User: Which surface does this nanobody cover on its target, a thiamine-binding protein from Chloroflexota?

Target sequence: MDPNRTVNIGIQVLPLTEEALPIIERAIATLQANAQLNSDLTVEVGPLETTIEGPFEAAFDAAKAAHLACIEAGADHVVTFIKIADGAGGSMTIEEKTARYRE

Starting nanobody: QVQLQESGGGLVQAGSSLRLACAATGSTSNIEVMGWYRQAPGKQRGMVAIIKKNGGTNYADSVKGRFTISRDNAKNTVYLQMNSLKPEDTATYYCHARDVTRYGNFYIADAYWGQGTQVTVSS

Modelled complex:
């Protein structure tokens, strides 16, 4: 198994607190900062979730950072949904997954 | 905790130059990334240029070769030198900063935005 294989991680943070939107924005800012500072990561903010593409460990660390950013921002409770698309040779890139539906 | 103040916008003719500046104040010691985004009416805000504390830069393709970003870390100020301006560059330009706190192999961050400065390029 290639330890540097590229995976896709879908993440959605759900802060269970009164003012959730600023906390979600901090989680998104955190994901974007990890991609800005690590050229191996690509982050795409979608309408329902954010997709992180890159080497498994770095991508999963970025997902952890988004969850922790909610706690640091003061969320009383956070539920975080993480989906990992993975395989022995890695996952299709965001571009590869979406290009065929955009004719 | 971080406030950003832009300056240097204005109305110029096509082919002219402008220099934008943005000063960061407040809790600025952890600002890792500074840069500029722009938004024309009816469009989404898009990246123009960013610069890391170590000097690494990234530019939008539409401005490469015409715009230069630079940073004075001692003053917490980022500059955007805009040369060969085109009417398509007309937009509100927003200063952007990200601070970071490192946790092992990853970062937690906030993003900050200025109020915006208008750049209008007439033909």

Model: It covers a helical face formed by two stretches of the target, Arg26 to Leu37 and Asp61 to Glu72, where alanines and leucines lie among polar and charged side chains. The nanobody's CDR3 loop reaches both stretches, while CDR1 and CDR2 sit by the target's Gln36 and Leu37. Numbering is sequential along each chain rather than by an antibody scheme. All structures and outcomes here are computed, not measured, and real binding may differ.

User: The first step is F106H. The binder's Phe106, in CDR3, rests against the target's Asp61, Lys64, Ala65 and Leu68. Is the variant predicted to bind more strongly?

Model: No, it is predicted to bind more weakly, so the starting design remains the current lead. The variant has no reliable placement on the target. Histidine is a more polar ring, and it probably makes a poorer partner for the nonpolar surface of Ala65 and Leu68.

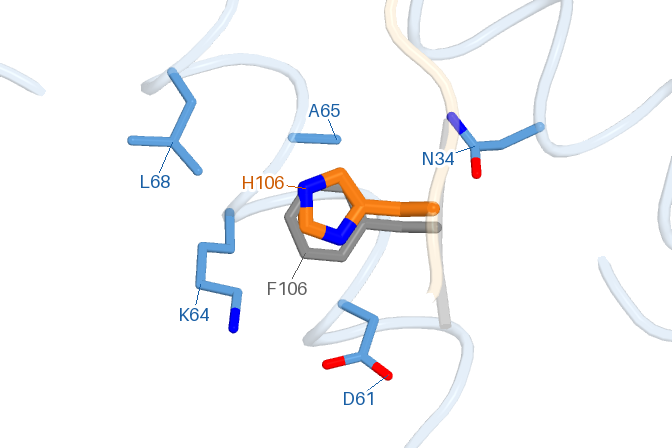
F106H beside the target's Asp61, Lys64, Ala65 and Leu68, with the old side chain in gray, the new one in orange and target residues in blue. Here and below, any dashes link polar atoms that lie close in one sampled model; the text goes by what most predictions agree on, which may be fewer bonds.

User: Asn105, next door in CDR3, only grazes the target's Asp61. Is N105G expected to bind worse?

Model: Yes, worse in the prediction, and it is not kept. Its position on the target becomes uncertain. Losing such a faint contact hardly explains that, but glycine frees the backbone, so asparagine may be helping the loop hold its shape.

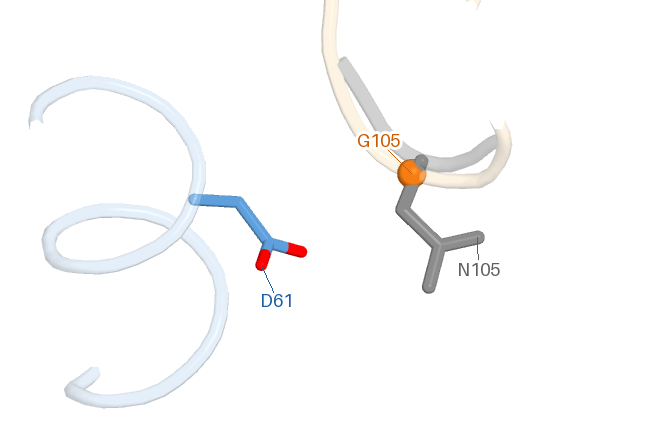
N105G with the target's Asp61.

User: Ile108 in CDR3 lies against the target's Leu68 and Ala69. Is I108K predicted to strengthen or weaken binding?

Model: It is predicted to weaken it, and Ile108 stays. No convincing arrangement of the complex emerges. The likely reason is that a branched hydrocarbon suits this greasy patch, whereas lysine brings a charge that is costly to shield from water.

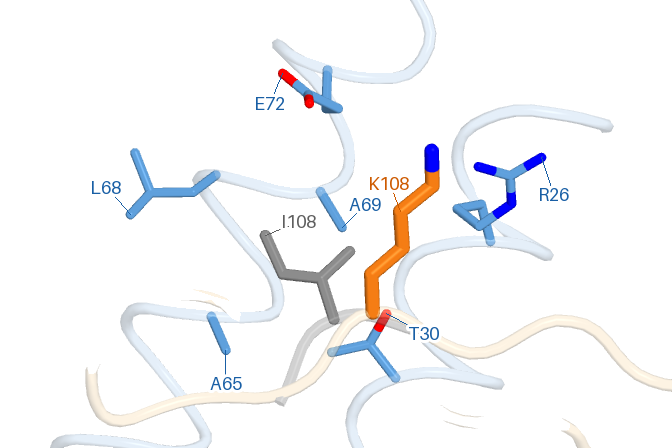
I108K with the target's Leu68, Ala69 and neighboring residues.

User: Back to the binder's Phe106, which spans the target's Asp61, Lys64, Ala65 and Leu68. Should I expect F106V to boost binding?

Model: No, expect about the same binding, so the current lead is unchanged. Valine still meets Asp61 and Ala65 but no longer reaches Lys64 or Leu68. Together with the histidine result, this suggests that nonpolar character matters more here than having a ring.

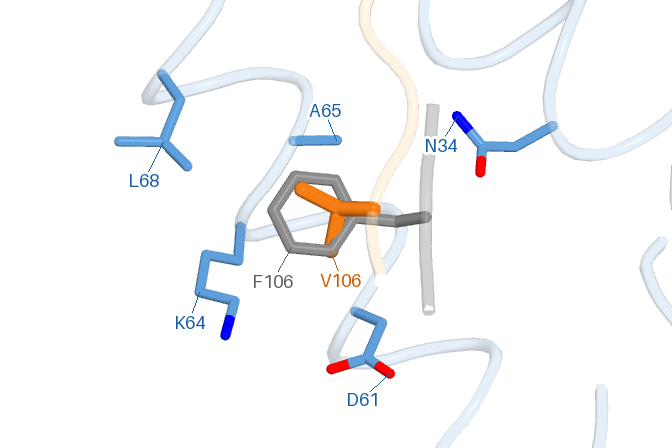
V106 from the F106V mutation, shown with the target's Asp61, Lys64, Ala65 and Leu68.

User: Val100 in CDR3 just brushes the target's Leu37. Is the V100A variant a stronger binder in the model?

Model: Yes, it is modelled as stronger and becomes the current lead. Alanine brushes Leu37 just as lightly, and the binder's Arg98 loses a hydrogen bond to the backbone of the target's Ala29. These contacts don't explain the gain. Perhaps the smaller side chain lets the loop settle more comfortably.

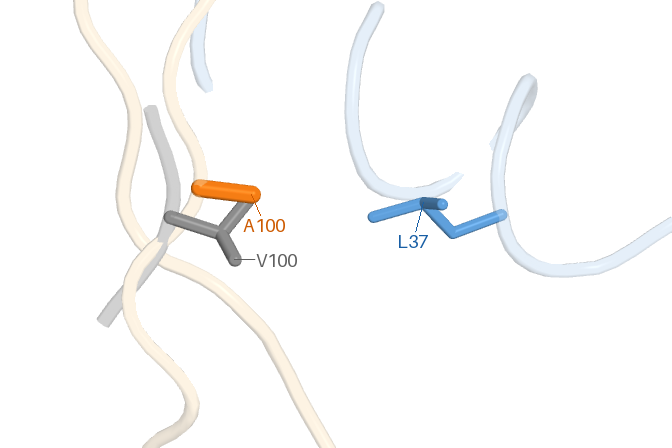
V100A with the target's Leu37.

User: With Ala100 in place, the binder's Phe106 still contacts the target's Asp61, Lys64, Ala65 and Leu68. Is F106W predicted to bind more strongly?

Model: No, predicted binding is much weaker, and Phe106 is retained. The model cannot place this variant with confidence. Tryptophan is bulkier and carries a polar NH group. A reading that fits histidine, valine and tryptophan alike is that the site prefers a pure hydrocarbon no larger than phenylalanine.

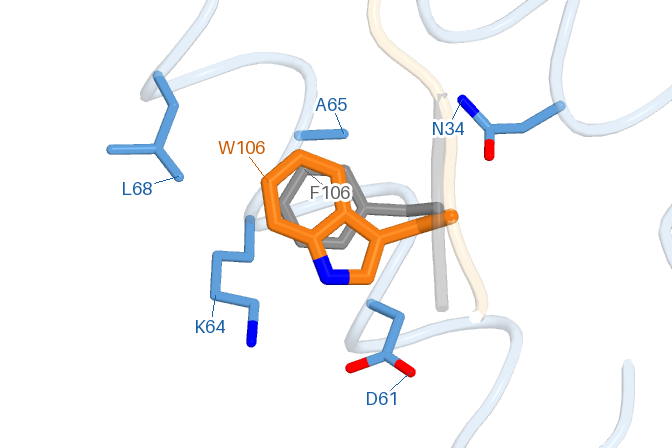
F106W with the target's Asp61, Lys64, Ala65 and Leu68.

User: Tyr103 in CDR3 began with a hydrogen bond to the target's Glu72, but in the current lead the two hardly meet. Is Y103H expected to bind worse?

Model: No, better by the prediction, so the current lead now carries V100A/Y103H. Histidine makes similarly faint contact with Glu72. Elsewhere, the binder's Ala109 comes to rest against the target's Ala29, while its Arg98 loses contact with the target's Ala33. The benefit may come from a small shift of the loop, since position 103 gains no interaction of its own.

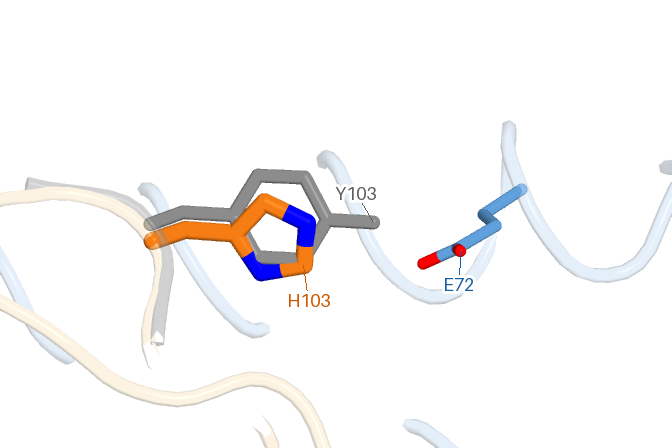
Y103H with the target's Glu72.

User: Ala109 in CDR3 now sits against the target's Ala29, and its backbone hydrogen-bonds to the target's Thr30. Is A109L predicted to strengthen or weaken binding?

Model: It is predicted to weaken it greatly and is dropped. The complex has no dependable structure. A backbone hydrogen bond holds the chain close to the target helix, which probably leaves too little space for leucine.

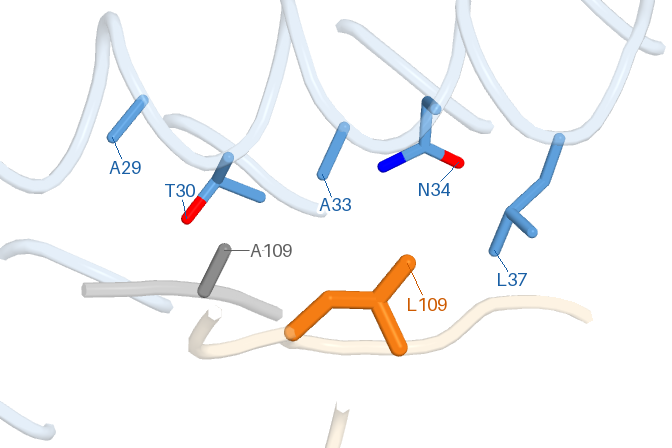
A109L with the target's Ala29, Thr30 and Ala33.

User: Take the same binder alanine, with its contact to the target's Ala29 and backbone bond to Thr30. Should I expect A109W to boost binding?

Model: No, expect a steep decline, leaving the current lead as it is. Again the binding arrangement is unresolved. If leucine is already crowded, a large, rigid indole would plausibly force the loop away from the helix.

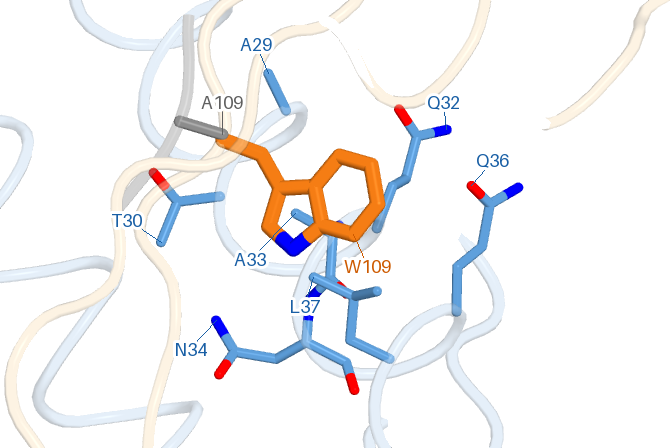
A109W laid onto the earlier design's pose, with the target's Ala29, Thr30, Ala33 and nearby residues.

User: What about A109S, at that same spot by the target's Ala29 and Thr30? Is it computed to be a stronger binder?

Model: No, it is computed to be far weaker, with no trustworthy placement, so alanine stays. Serine adds only a hydroxyl, which makes bulk alone an incomplete explanation. The site seems to be both tight and nonpolar, and a hydroxyl there may give up water without finding a partner.

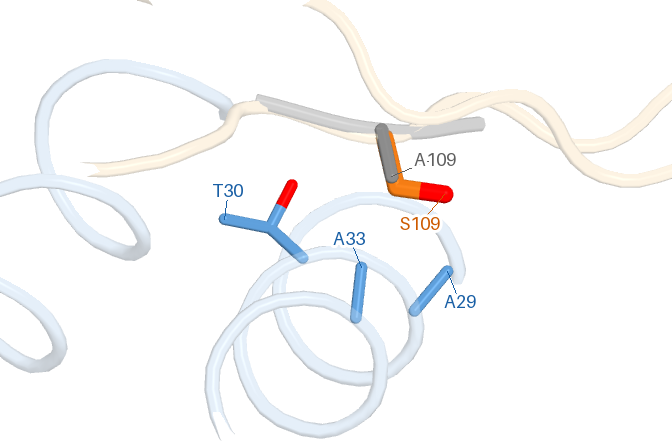
A109S with the target's Ala29, Thr30 and Ala33.

User: The binder's Asn105 still makes only glancing contact with the target's Asp61. Is N105R predicted to bind more strongly?

Model: No, it is predicted to bind much more weakly and is set aside. Arginine does lie against Asp61 and forms a salt bridge with it, so the contacts don't account for the loss. Surface salt bridges often contribute little because water competes for both charges. With glycine also faring badly, asparagine may suit the local shape of the loop.

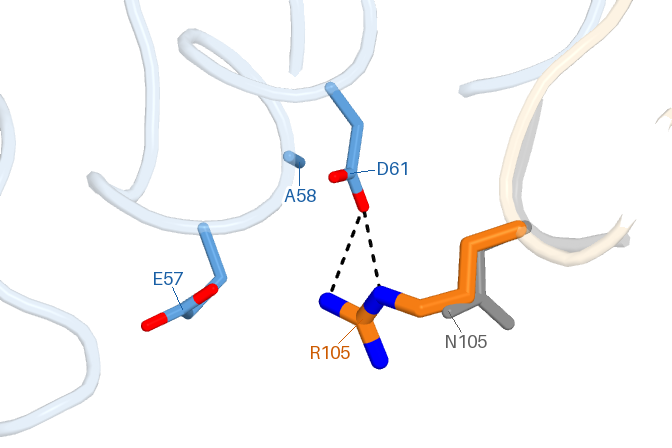
N105R with the target's Glu57, Ala58 and Asp61.

User: Arg98 in CDR3 lies along the target's Ala29 and Gln32 and hydrogen-bonds to Gln32 and Gln36. Is R98L expected to bind worse?

Model: No, it is expected to bind better, and it joins V100A/Y103H in the current lead. Leucine gives up those interactions and nestles against the target's Ala33. The binder's Val33 and Lys52 pick up contact with the target's Leu37, and its Ile50 with Gln36, while its Ala109 loses touch with Ala29. A nonpolar side chain probably suits this alanine-rich stretch better than a charged one and may let CDR1 and CDR2 sit closer.

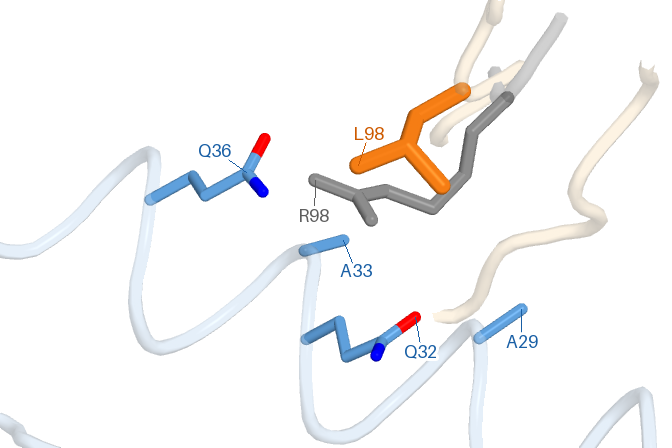
R98L with the target's Ala29, Gln32, Ala33 and Gln36.

User: That leaves the binder's Ala109 with its backbone hydrogen bond to the target's Thr30. Is A109E predicted to strengthen or weaken binding?

Model: It is predicted to weaken it sharply and is not carried forward. The model finds no settled way to seat the variant. Glutamate is both longer and charged, a likely mismatch for a cramped, nonpolar site.

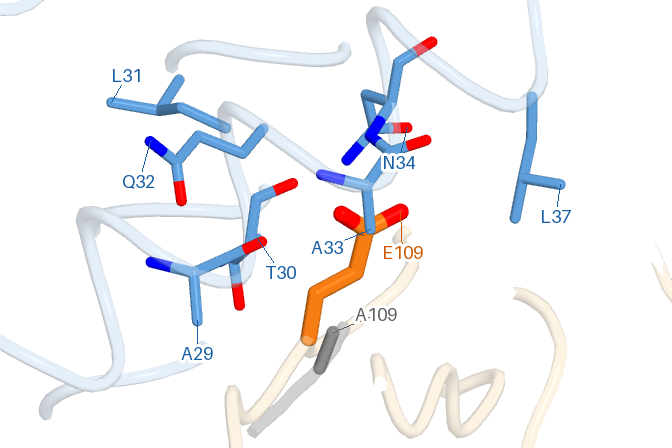
A109E laid onto the earlier design's pose, with the target's Ala29, Thr30, Ala33 and nearby residues.

User: Tyr107 in CDR3 leans on the target's Leu37, and its backbone hydrogen-bonds to the target's Asn34. Should I expect Y107R to boost binding?

Model: No, expect a large drop, so tyrosine remains. Arginine keeps the backbone bond and lies against both Asn34 and Leu37, so lost contacts are not the explanation. A flat aromatic ring may simply cover leucine better than a flexible, charged chain does.

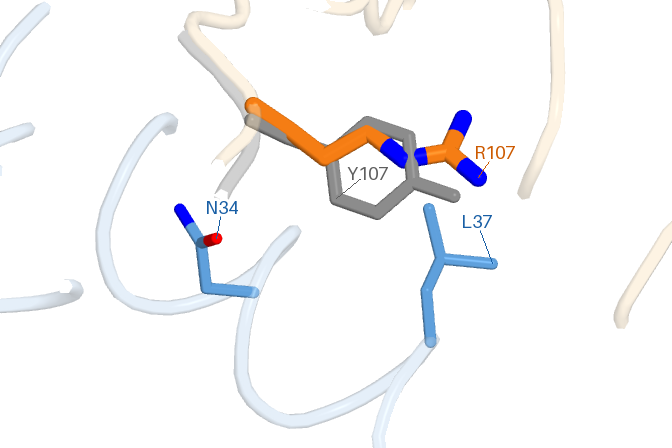
Y107R with the target's Asn34 and Leu37.

User: Consider A109W again, now with Leu98 in the binder and Ala109 bonded through its backbone to the target's Thr30. Is it a stronger binder in the model?

Model: No, it is modelled as far weaker here too, and the current lead stands. Its placement is again unreliable. Replacing the binder's Arg98 has apparently opened no room for a large ring at 109.

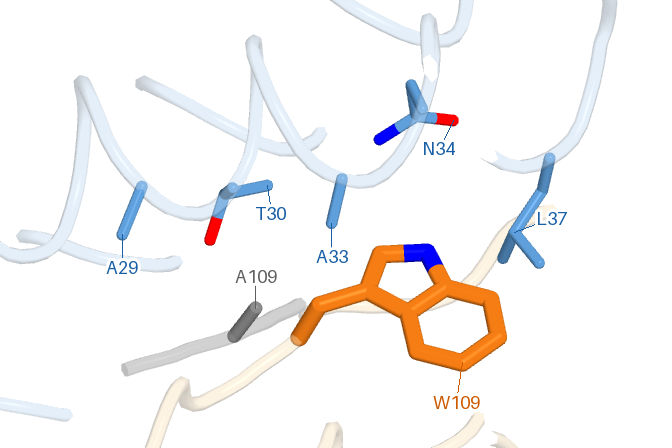
A109W with the target's Ala29, Thr30, Ala33, Asn34 and Leu37.

User: The binder's Leu98 touches the target's Ala33. Is L98F predicted to bind more strongly?

Model: Yes, it is predicted to bind more strongly and becomes the current lead. Phenylalanine keeps the contact with Ala33 and extends over the target's Ala29, Gln32 and Gln36. It likely combines the reach of arginine with the nonpolar character of leucine, laying a broad face over the small alanines.

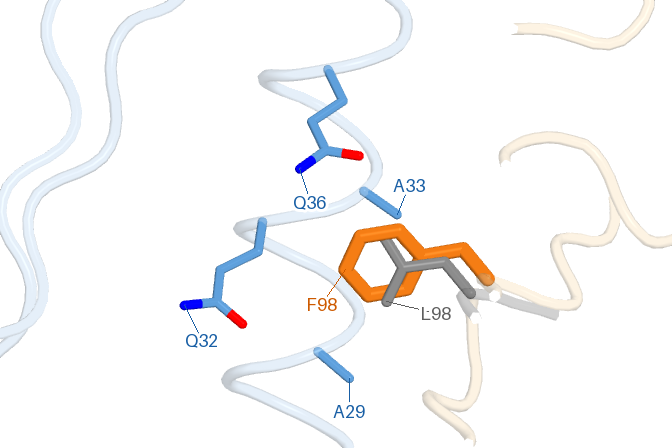
L98F with the target's Ala29, Gln32, Ala33 and Gln36.

User: Which design is best overall?

Model: The one carrying R98F/V100A/Y103H relative to the start. It is predicted to bind far better than the starting nanobody, and its interface is modelled with confidence.

Final sequence: QVQLQESGGGLVQAGSSLRLACAATGSTSNIEVMGWYRQAPGKQRGMVAIIKKNGGTNYADSVKGRFTISRDNAKNTVYLQMNSLKPEDTATYYCHAFDATRHGNFYIADAYWGQGTQVTVSS

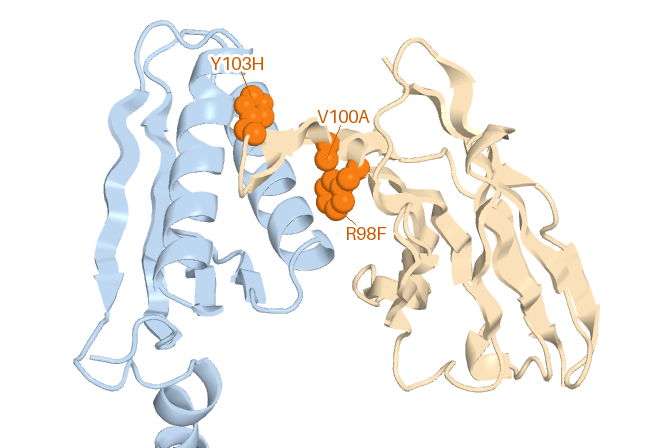
The whole final complex, with the target in pale blue, the binder in pale orange and the side chains that differ from the start as orange spheres.

User: What does this target want from a binder?

Model: The predictions favor a close, largely nonpolar fit led by CDR3. At binder position 98, leucine improves on arginine, and phenylalanine does better still, covering the target's Ala29, Gln32, Ala33 and Gln36. Position 106 favors phenylalanine or valine near the target's Ala65, and 108 favors isoleucine over lysine against Leu68 and Ala69. The binder's Tyr107 and Ala109 make backbone hydrogen bonds to the target's Asn34 and Thr30, and every replacement tried for either is heavily disfavored. At the margins, the predictions prefer alanine at 100, histidine at 103 and asparagine at 105.

Other contacts go untested by mutation. The binder's Asp110 forms a salt bridge with the target's Arg26, its Glu32, Val33 and Lys52 gather around Leu37, and its Ile50 contacts Gln36, which also hydrogen-bonds to the framework's Tyr37.

The predictions argue against extra bulk or polarity at binder position 109, histidine or tryptophan at 106, positive charges at 107 or 108, and glycine or arginine at 105, even when that arginine offers a salt bridge.